# Side-chain requirements for a minibinder against an archaeal DUF1805 protein

The binder covered a largely hydrophobic surface of an archaeal DUF1805 domain-containing protein, comprising several strands, the neighbouring loops and one side of a helix. The starting design, an 89-residue minibinder, met this surface with two helices.

Target sequence: MLVEQVYLENGCALGLKLDMEHAPLLVIRAKKGFVMCGYLNMEVANKLGDVAVRVTGVKSFEDVLNAKAVDVSEAAKKLGITAGMTAKDALNKMI

Starting binder sequence: SKKLAYLEREKELRQEMAKMTKEFIGILLKHFKFLKKIIAEGKVPNEEELKEIKRIEKELIREYKKYVKREREIKKELKKVIEAAKKAQ

This is the structural model for those sequences.
Amino acid sequence: MLVEQVYLENGCALGLKLDMEHAPLLVIRAKKGFVMCGYLNMEVANKLGDVAVRVTGVKSFEDVLNAKAVDVSEAAKKLGITAGMTAKDALNKMI
Amino acid sequence: SKKLAYLEREKELRQEMAKMTKEFIGILLKHFKFLKKIIAEGKVPNEEELKEIKRIEKELIREYKKYVKREREIKKELKKVIEAAKKAQ
């Protein structure tokens, strides 16, 4: 398991990478919300009121930061986060 | 009646998926609080903290595997139940 600080323009987030057999679990959490790879169920994230962004096809924290948001929760939209935005830009709005 | 049974099964599967997703996210975010305190502040973990980090890793691997496996199974079953409900009269 790799845990690292992720430095952003507006502050710092915490990254967690869990090595798995096929693809890693990757999460980067900021003060107001998080970005997660793969298996985040956005319908449930919306019910919970989470500020959440989902990305796909990532193997490192750098990959996550450069990836485009494929799904964005309703709470994340209220922060100005939109689908197609990079996860880096989304995380800067979560600081 | 068949259609009603399929619709009730769909509801049950969606409720299970929501419960397990909430549980996994809760476990994940709980451990972020601890890890932030220990690692994000530039602190060198002591022996006890290193043991706890290893325990957290094992728990997260186990819980994530369980979550992914069950969500895939639920999604497969949902697809079948939704299609069956459409064909039922």

All structures and binding effects described here were computational predictions, not measurements. Each step introduced a mutation into the best design so far, called the template, and was judged against it.

## Helix 2 and the target's N-terminal region

The first step, Y64F, removed the hydroxyl from a tyrosine in binder helix 2 that lay against target Met20 and Leu25. After this mutation, the predicted affinity for the target was lower. The variant could not be placed reliably on the target, so its contacts were unknown. Because phenylalanine retains the ring, the result suggested a polar role for the hydroxyl.

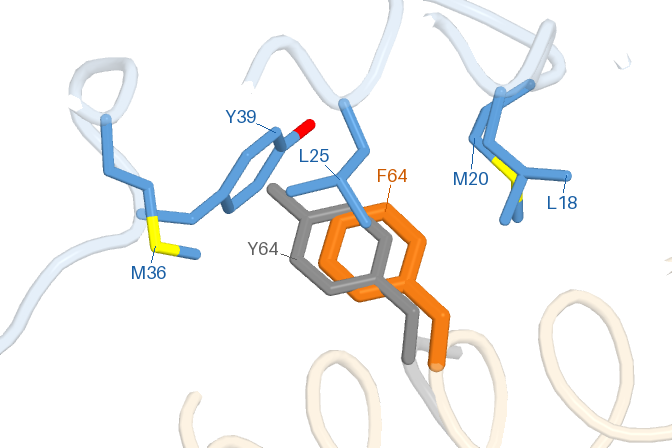
Y64F is shown with target Leu18, Met20, Leu25, Met36 and Tyr39, with the old side chain in gray, the new one in orange and target residues in blue. Here and below, any dashes link polar atoms that lie close in one sampled model; the description keeps to bonds found in a majority of the models.

E57D shortened a helix 2 glutamate that touched target Met1 and formed a hydrogen bond to its backbone. When it was introduced, the computed verdict was a large impairment of binding. No dependable model of the complex emerged. Aspartate keeps the charge but is one methylene shorter, and its carboxylate may have fallen short of the backbone.

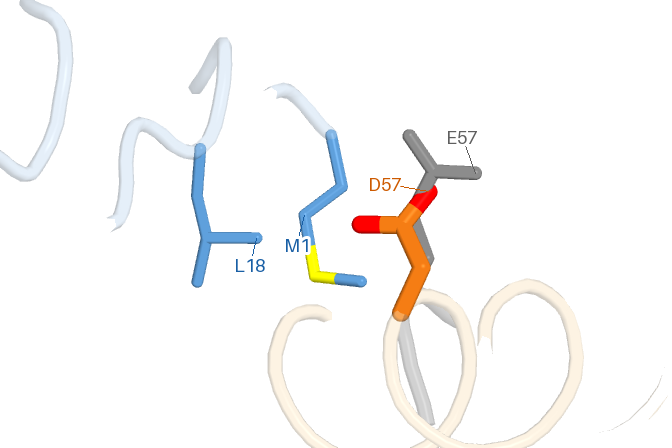
E57D is shown near target Met1 and Leu18.

E57R replaced the same glutamate, and its bond to target Met1, with a long, positively charged residue. It made predicted binding much weaker, and the binder's position became uncertain. Arginine has ample reach, but it donates hydrogen bonds and probably could not stand in for an acceptor.

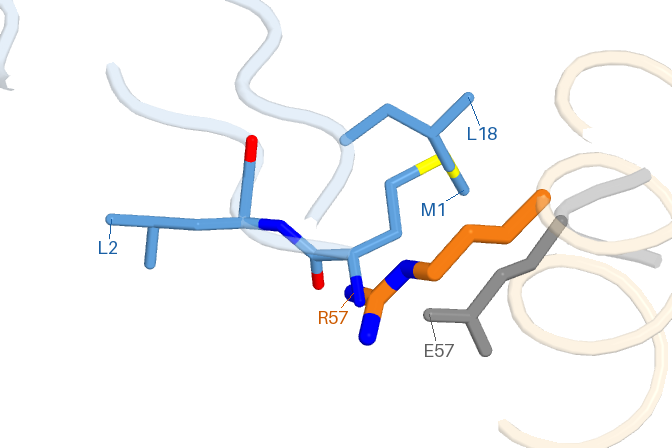
E57R is overlaid on the template's pose beside target Met1, Leu2 and Leu18.

E57L put a nonpolar side chain at this contact with target Met1. The binder bearing it underperformed the template by a wide margin in the prediction, again without a well-defined complex. Leucine offers packing but no side-chain hydrogen bond. Taken together, the substitutions implied that position 57 needed both the length and the carboxylate of glutamate, which was retained.

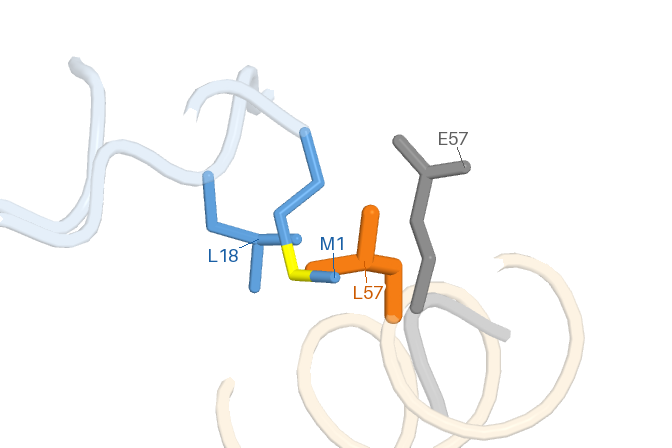
E57L is overlaid on the template's pose beside target Met1 and Leu18.

## Packing along both helices

F32V altered a helix 1 phenylalanine that rested on the target's strands at Leu14, Leu16, Val27 and Arg29. Predicted binding with this mutation worsened, and the binding geometry was unresolved. Valine is hydrophobic but short, so it probably could not span the patch that the ring had covered.

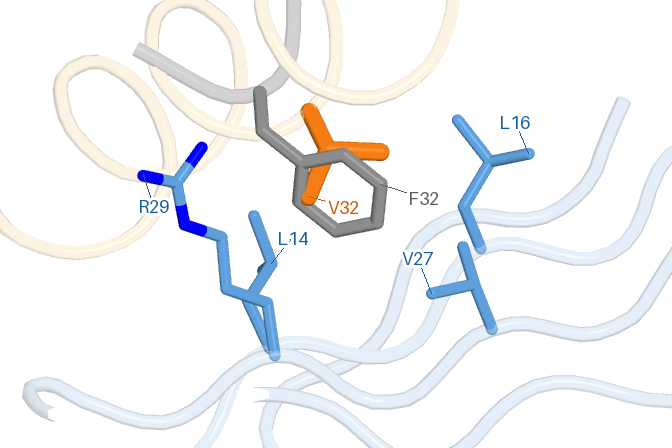
F32V is shown with target Leu14, Leu16, Val27 and Arg29.

K22S trimmed a helix 1 lysine that leaned on Leu48 in the target helix. In this binder, the mutation did not appreciably alter computed binding. Serine still touched Leu48, which suggested that neither the length nor the charge of lysine mattered much there. The template kept Lys22.

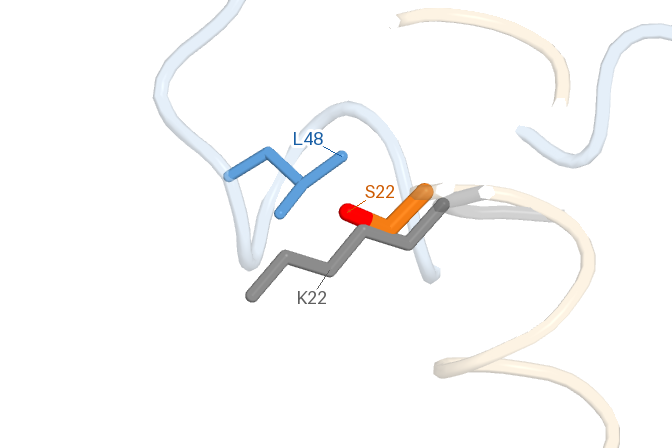
K22S is shown beside target Leu48.

V68E placed an acid in helix 2, where valine had sat against Tyr39 in a target loop. After this mutation, the modelled affinity was lower, and no trustworthy placement was obtained. A carboxylate is costly to remove from water and was likely a poor replacement for a small nonpolar group next to the aromatic ring.

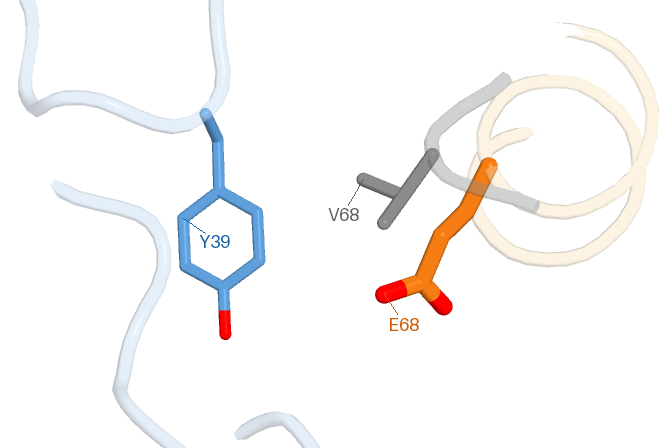
V68E is shown beside target Tyr39.

L35I exchanged a helix 1 leucine, in contact with target Met1 and Val3, for its isomer. With it introduced, the predicted verdict was severe impairment. The complex was too uncertain to show why. Since size and hydrophobicity were preserved, shape was the likely cause: isoleucine branches closer to the backbone, which can disturb a snug fit and is somewhat less favourable in a helix.

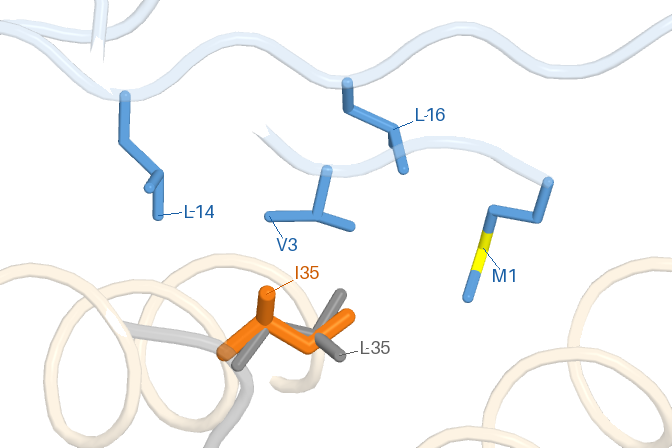
L35I is shown with target Met1, Val3, Leu14 and Leu16.

L60R introduced a charge where a helix 2 leucine had met target Leu18. It made computed binding far weaker and left the binder without a clear orientation. The longer, charged arginine was presumably hard to accommodate in a contact between leucines.

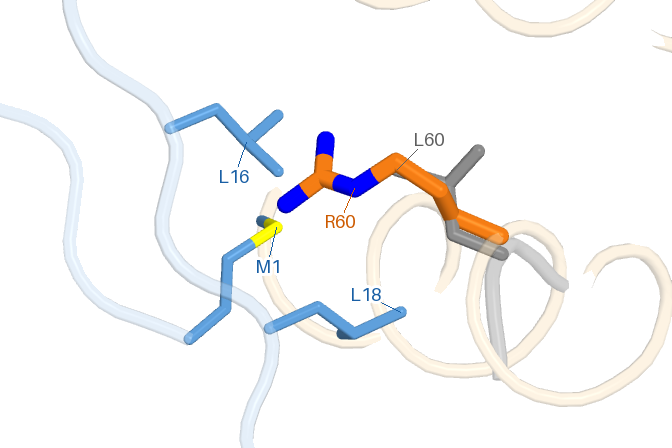
L60R is overlaid on the template's pose with target Met1, Leu16 and Leu18.

Y67Q replaced a helix 2 tyrosine that lay against target Tyr39 and was hydrogen-bonded to its backbone. The binder bearing this mutation fell well below the template in predicted binding, and its arrangement on the target was undetermined. Glutamine can form hydrogen bonds, but it probably lacked the reach and broad aromatic surface that let tyrosine serve both roles.

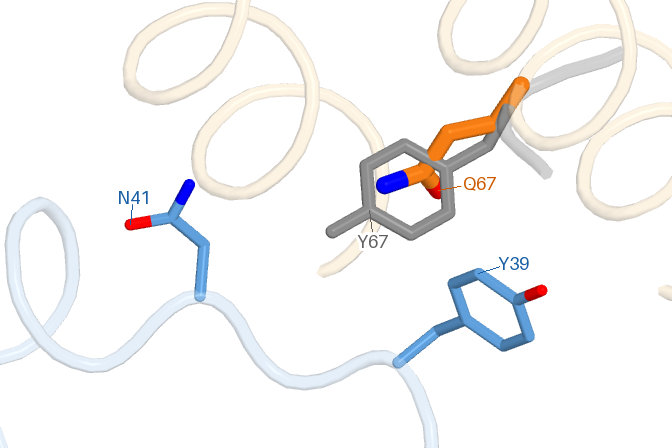
Y67Q is overlaid on the template's pose with target Tyr39 and Asn41.

## The target's strands and the interface margins

F32M returned to the binder phenylalanine that covered target Leu14, Leu16, Val27 and Arg29. Predicted binding with this mutation improved, and the variant became the template. Methionine touched the same residues, so the identity of the contacts did not explain the gain. Read alongside the valine result, it suggested that the site needed hydrophobic reach, and that a flexible chain fitted it better than a rigid ring.

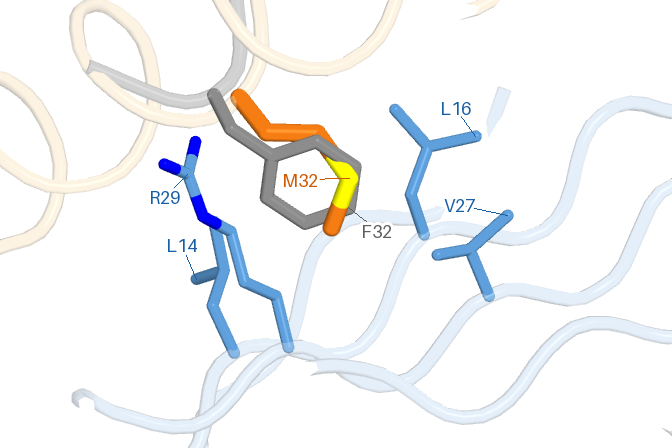
F32M is shown with target Leu14, Leu16, Val27 and Arg29.

L29D changed a helix 1 leucine whose side chain met target Arg29 and Phe34, and whose backbone was hydrogen-bonded to that arginine. In this binder, it sharply reduced predicted binding. No reliable complex was available for inspection. Although an acid might pair with the arginine, any such benefit was probably outweighed by the loss of nonpolar packing against Phe34.

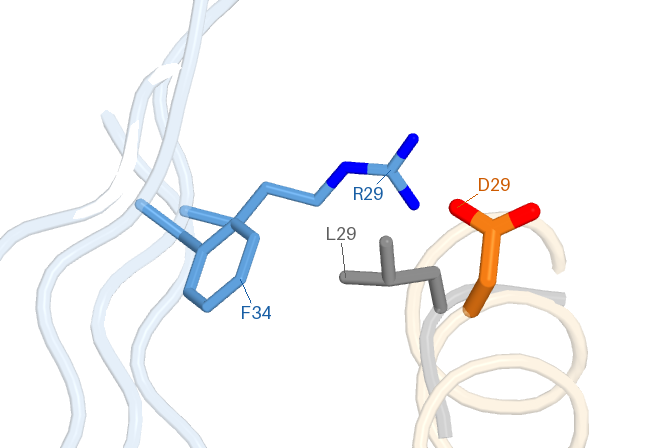
L29D is overlaid on the template's pose with target Arg29 and Phe34.

K33D reversed the charge of a helix 1 lysine that only grazed target Arg29. After this mutation, the computed affinity was higher, and it was carried forward with F32M. Asp33 formed a salt bridge with Arg29, while a hydrogen bond from binder Arg72 to target Tyr39 disappeared. Turning a like-charge approach into an attraction, without giving up a hydrophobic contact, plausibly accounted for the gain.

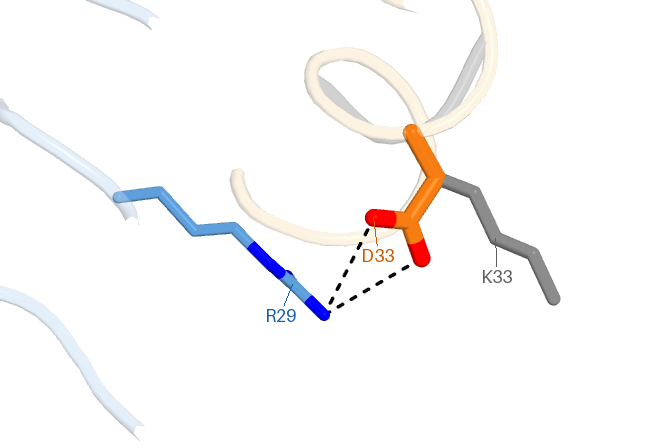
K33D is shown beside target Arg29.

F24L reduced the size of a helix 1 phenylalanine that made marginal contact with target Leu25 and Met36. When it was introduced, the modelled verdict was impairment. Leu24 had no persistent contact with the target. Binder Leu28 also lost its contact with target Val27, and binder Glu71 its hydrogen bond to target Asn41, although the bond from binder Arg72 to target Tyr39 returned. These scattered changes suggested that the ring helped to seat the helices.

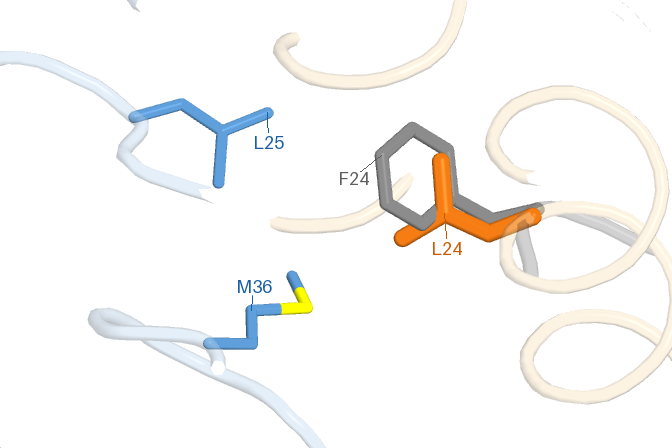
F24L is shown with target Leu25 and Met36.

K43E reversed a charge in a binder loop, where the lysine had no lasting contact with the target. It made predicted binding essentially no different and was not adopted. The glutamate likewise stayed clear of the target, probably facing solvent. The hydrogen bond from binder Glu71 to target Asn41 was lost without an evident penalty.

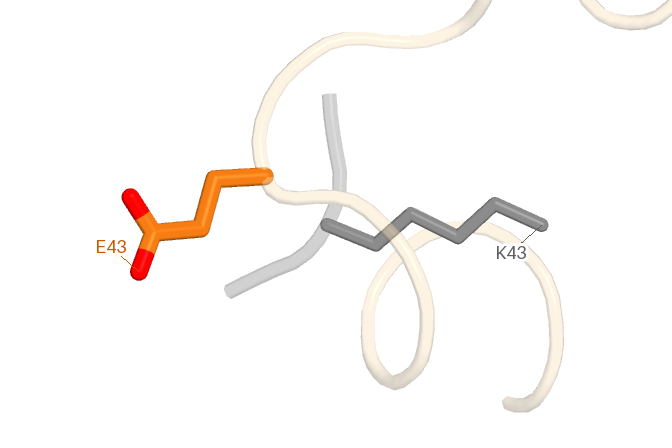
K43E is shown with no target residue near enough to be drawn.

D33H replaced the binder aspartate that formed the salt bridge with target Arg29. The binder bearing it underperformed the template in computed binding. Histidine, which is mostly neutral, only brushed the arginine. As both lysine and histidine fared worse than aspartate, negative charge appeared to be the useful property at position 33.

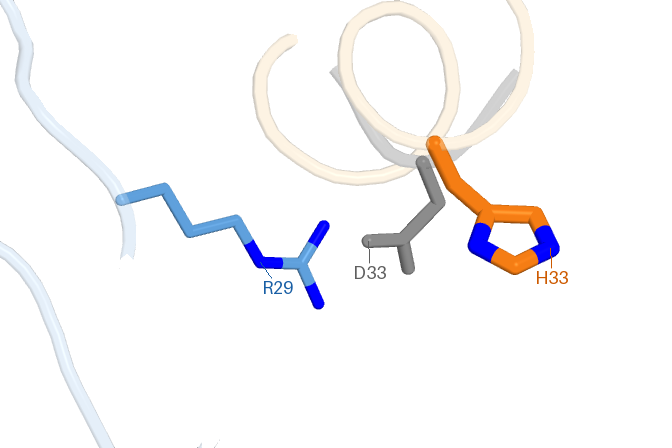
D33H is shown beside target Arg29.

## The N-terminal half of helix 1

T21Y enlarged a helix 1 threonine that touched Val44 in the target helix. Predicted binding with this mutation improved, and it joined F32M and K33D in the template. Tyr21 contacted target Leu40, Asn41, Val44, Ala45, Leu48 and Asp50, and formed a hydrogen bond with Asp50. The ring apparently filled space that threonine had left open between the target helix and its flanking loops, while the hydroxyl found a polar partner.

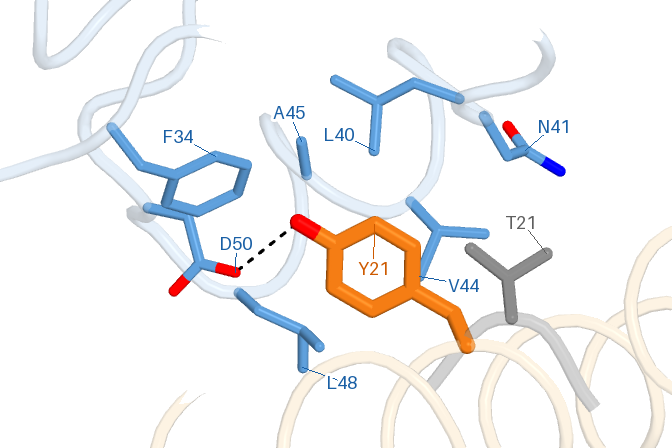
T21Y is shown with target Phe34, Leu40, Asn41, Val44, Ala45, Leu48 and Asp50.

E8A removed a charge early in helix 1, where the glutamate made no sustained contact with the target. In this binder, it did not noticeably alter predicted binding. Alanine also lay away from the interface and, being well suited to helices, probably left the fold intact. The template kept Glu8.

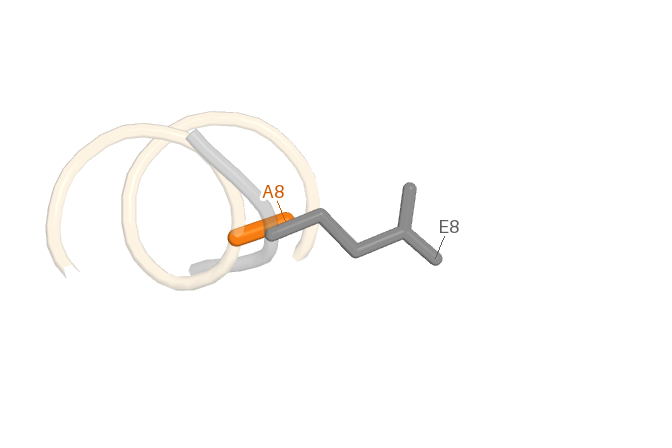
E8A is shown with no target residue within drawing range.

## The resulting interface and its requirements

The best design overall carried T21Y+F32M+K33D. Its predicted binding was far better than that of the starting design, and its interface was modelled with confidence.

Final binder sequence: SKKLAYLEREKELRQEMAKMYKEFIGILLKHMDFLKKIIAEGKVPNEEELKEIKRIEKELIREYKKYVKREREIKKELKKVIEAAKKAQ

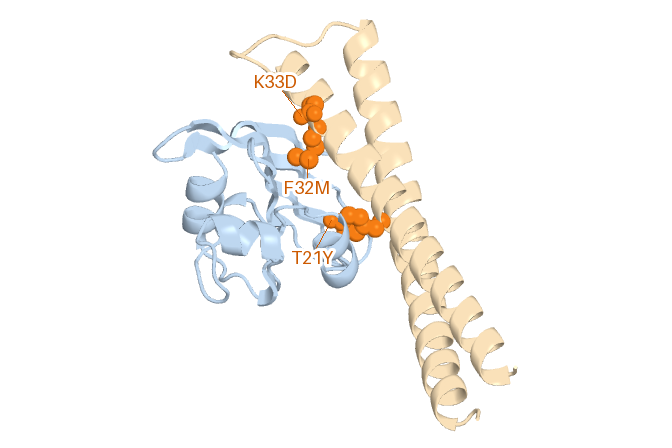
The whole final complex is shown with the target in pale blue, the binder in pale orange and the side chains that differ from the start as orange spheres.

On binder helix 1, the predictions favoured a hydrophobic face over the target's strands: long, flexible methionine at 32, leucine at 29 and 35, and phenylalanine at 24. They also favoured tyrosine at 21, between the target helix and Asp50, and aspartate at 33, opposite target Arg29.

On helix 2, they favoured glutamate at 57 for the backbone of target Met1, leucine at 60 against target Leu18, and Tyr64, Tyr67 and Val68 around target Tyr39. In the final model, binder Tyr64 and Tyr67 were hydrogen-bonded to the backbones of target Tyr39 and Asn41, respectively, consistent with a need for both ring and hydroxyl.

The predictions argued against charges at the nonpolar positions 29, 60 and 68, and against a short side chain at 32. Even conservative exchanges at 35, 57 and 64 were disfavoured. Positions 8, 22 and 43 tolerated the mutations tried and appeared to be the safer places to vary the sequence.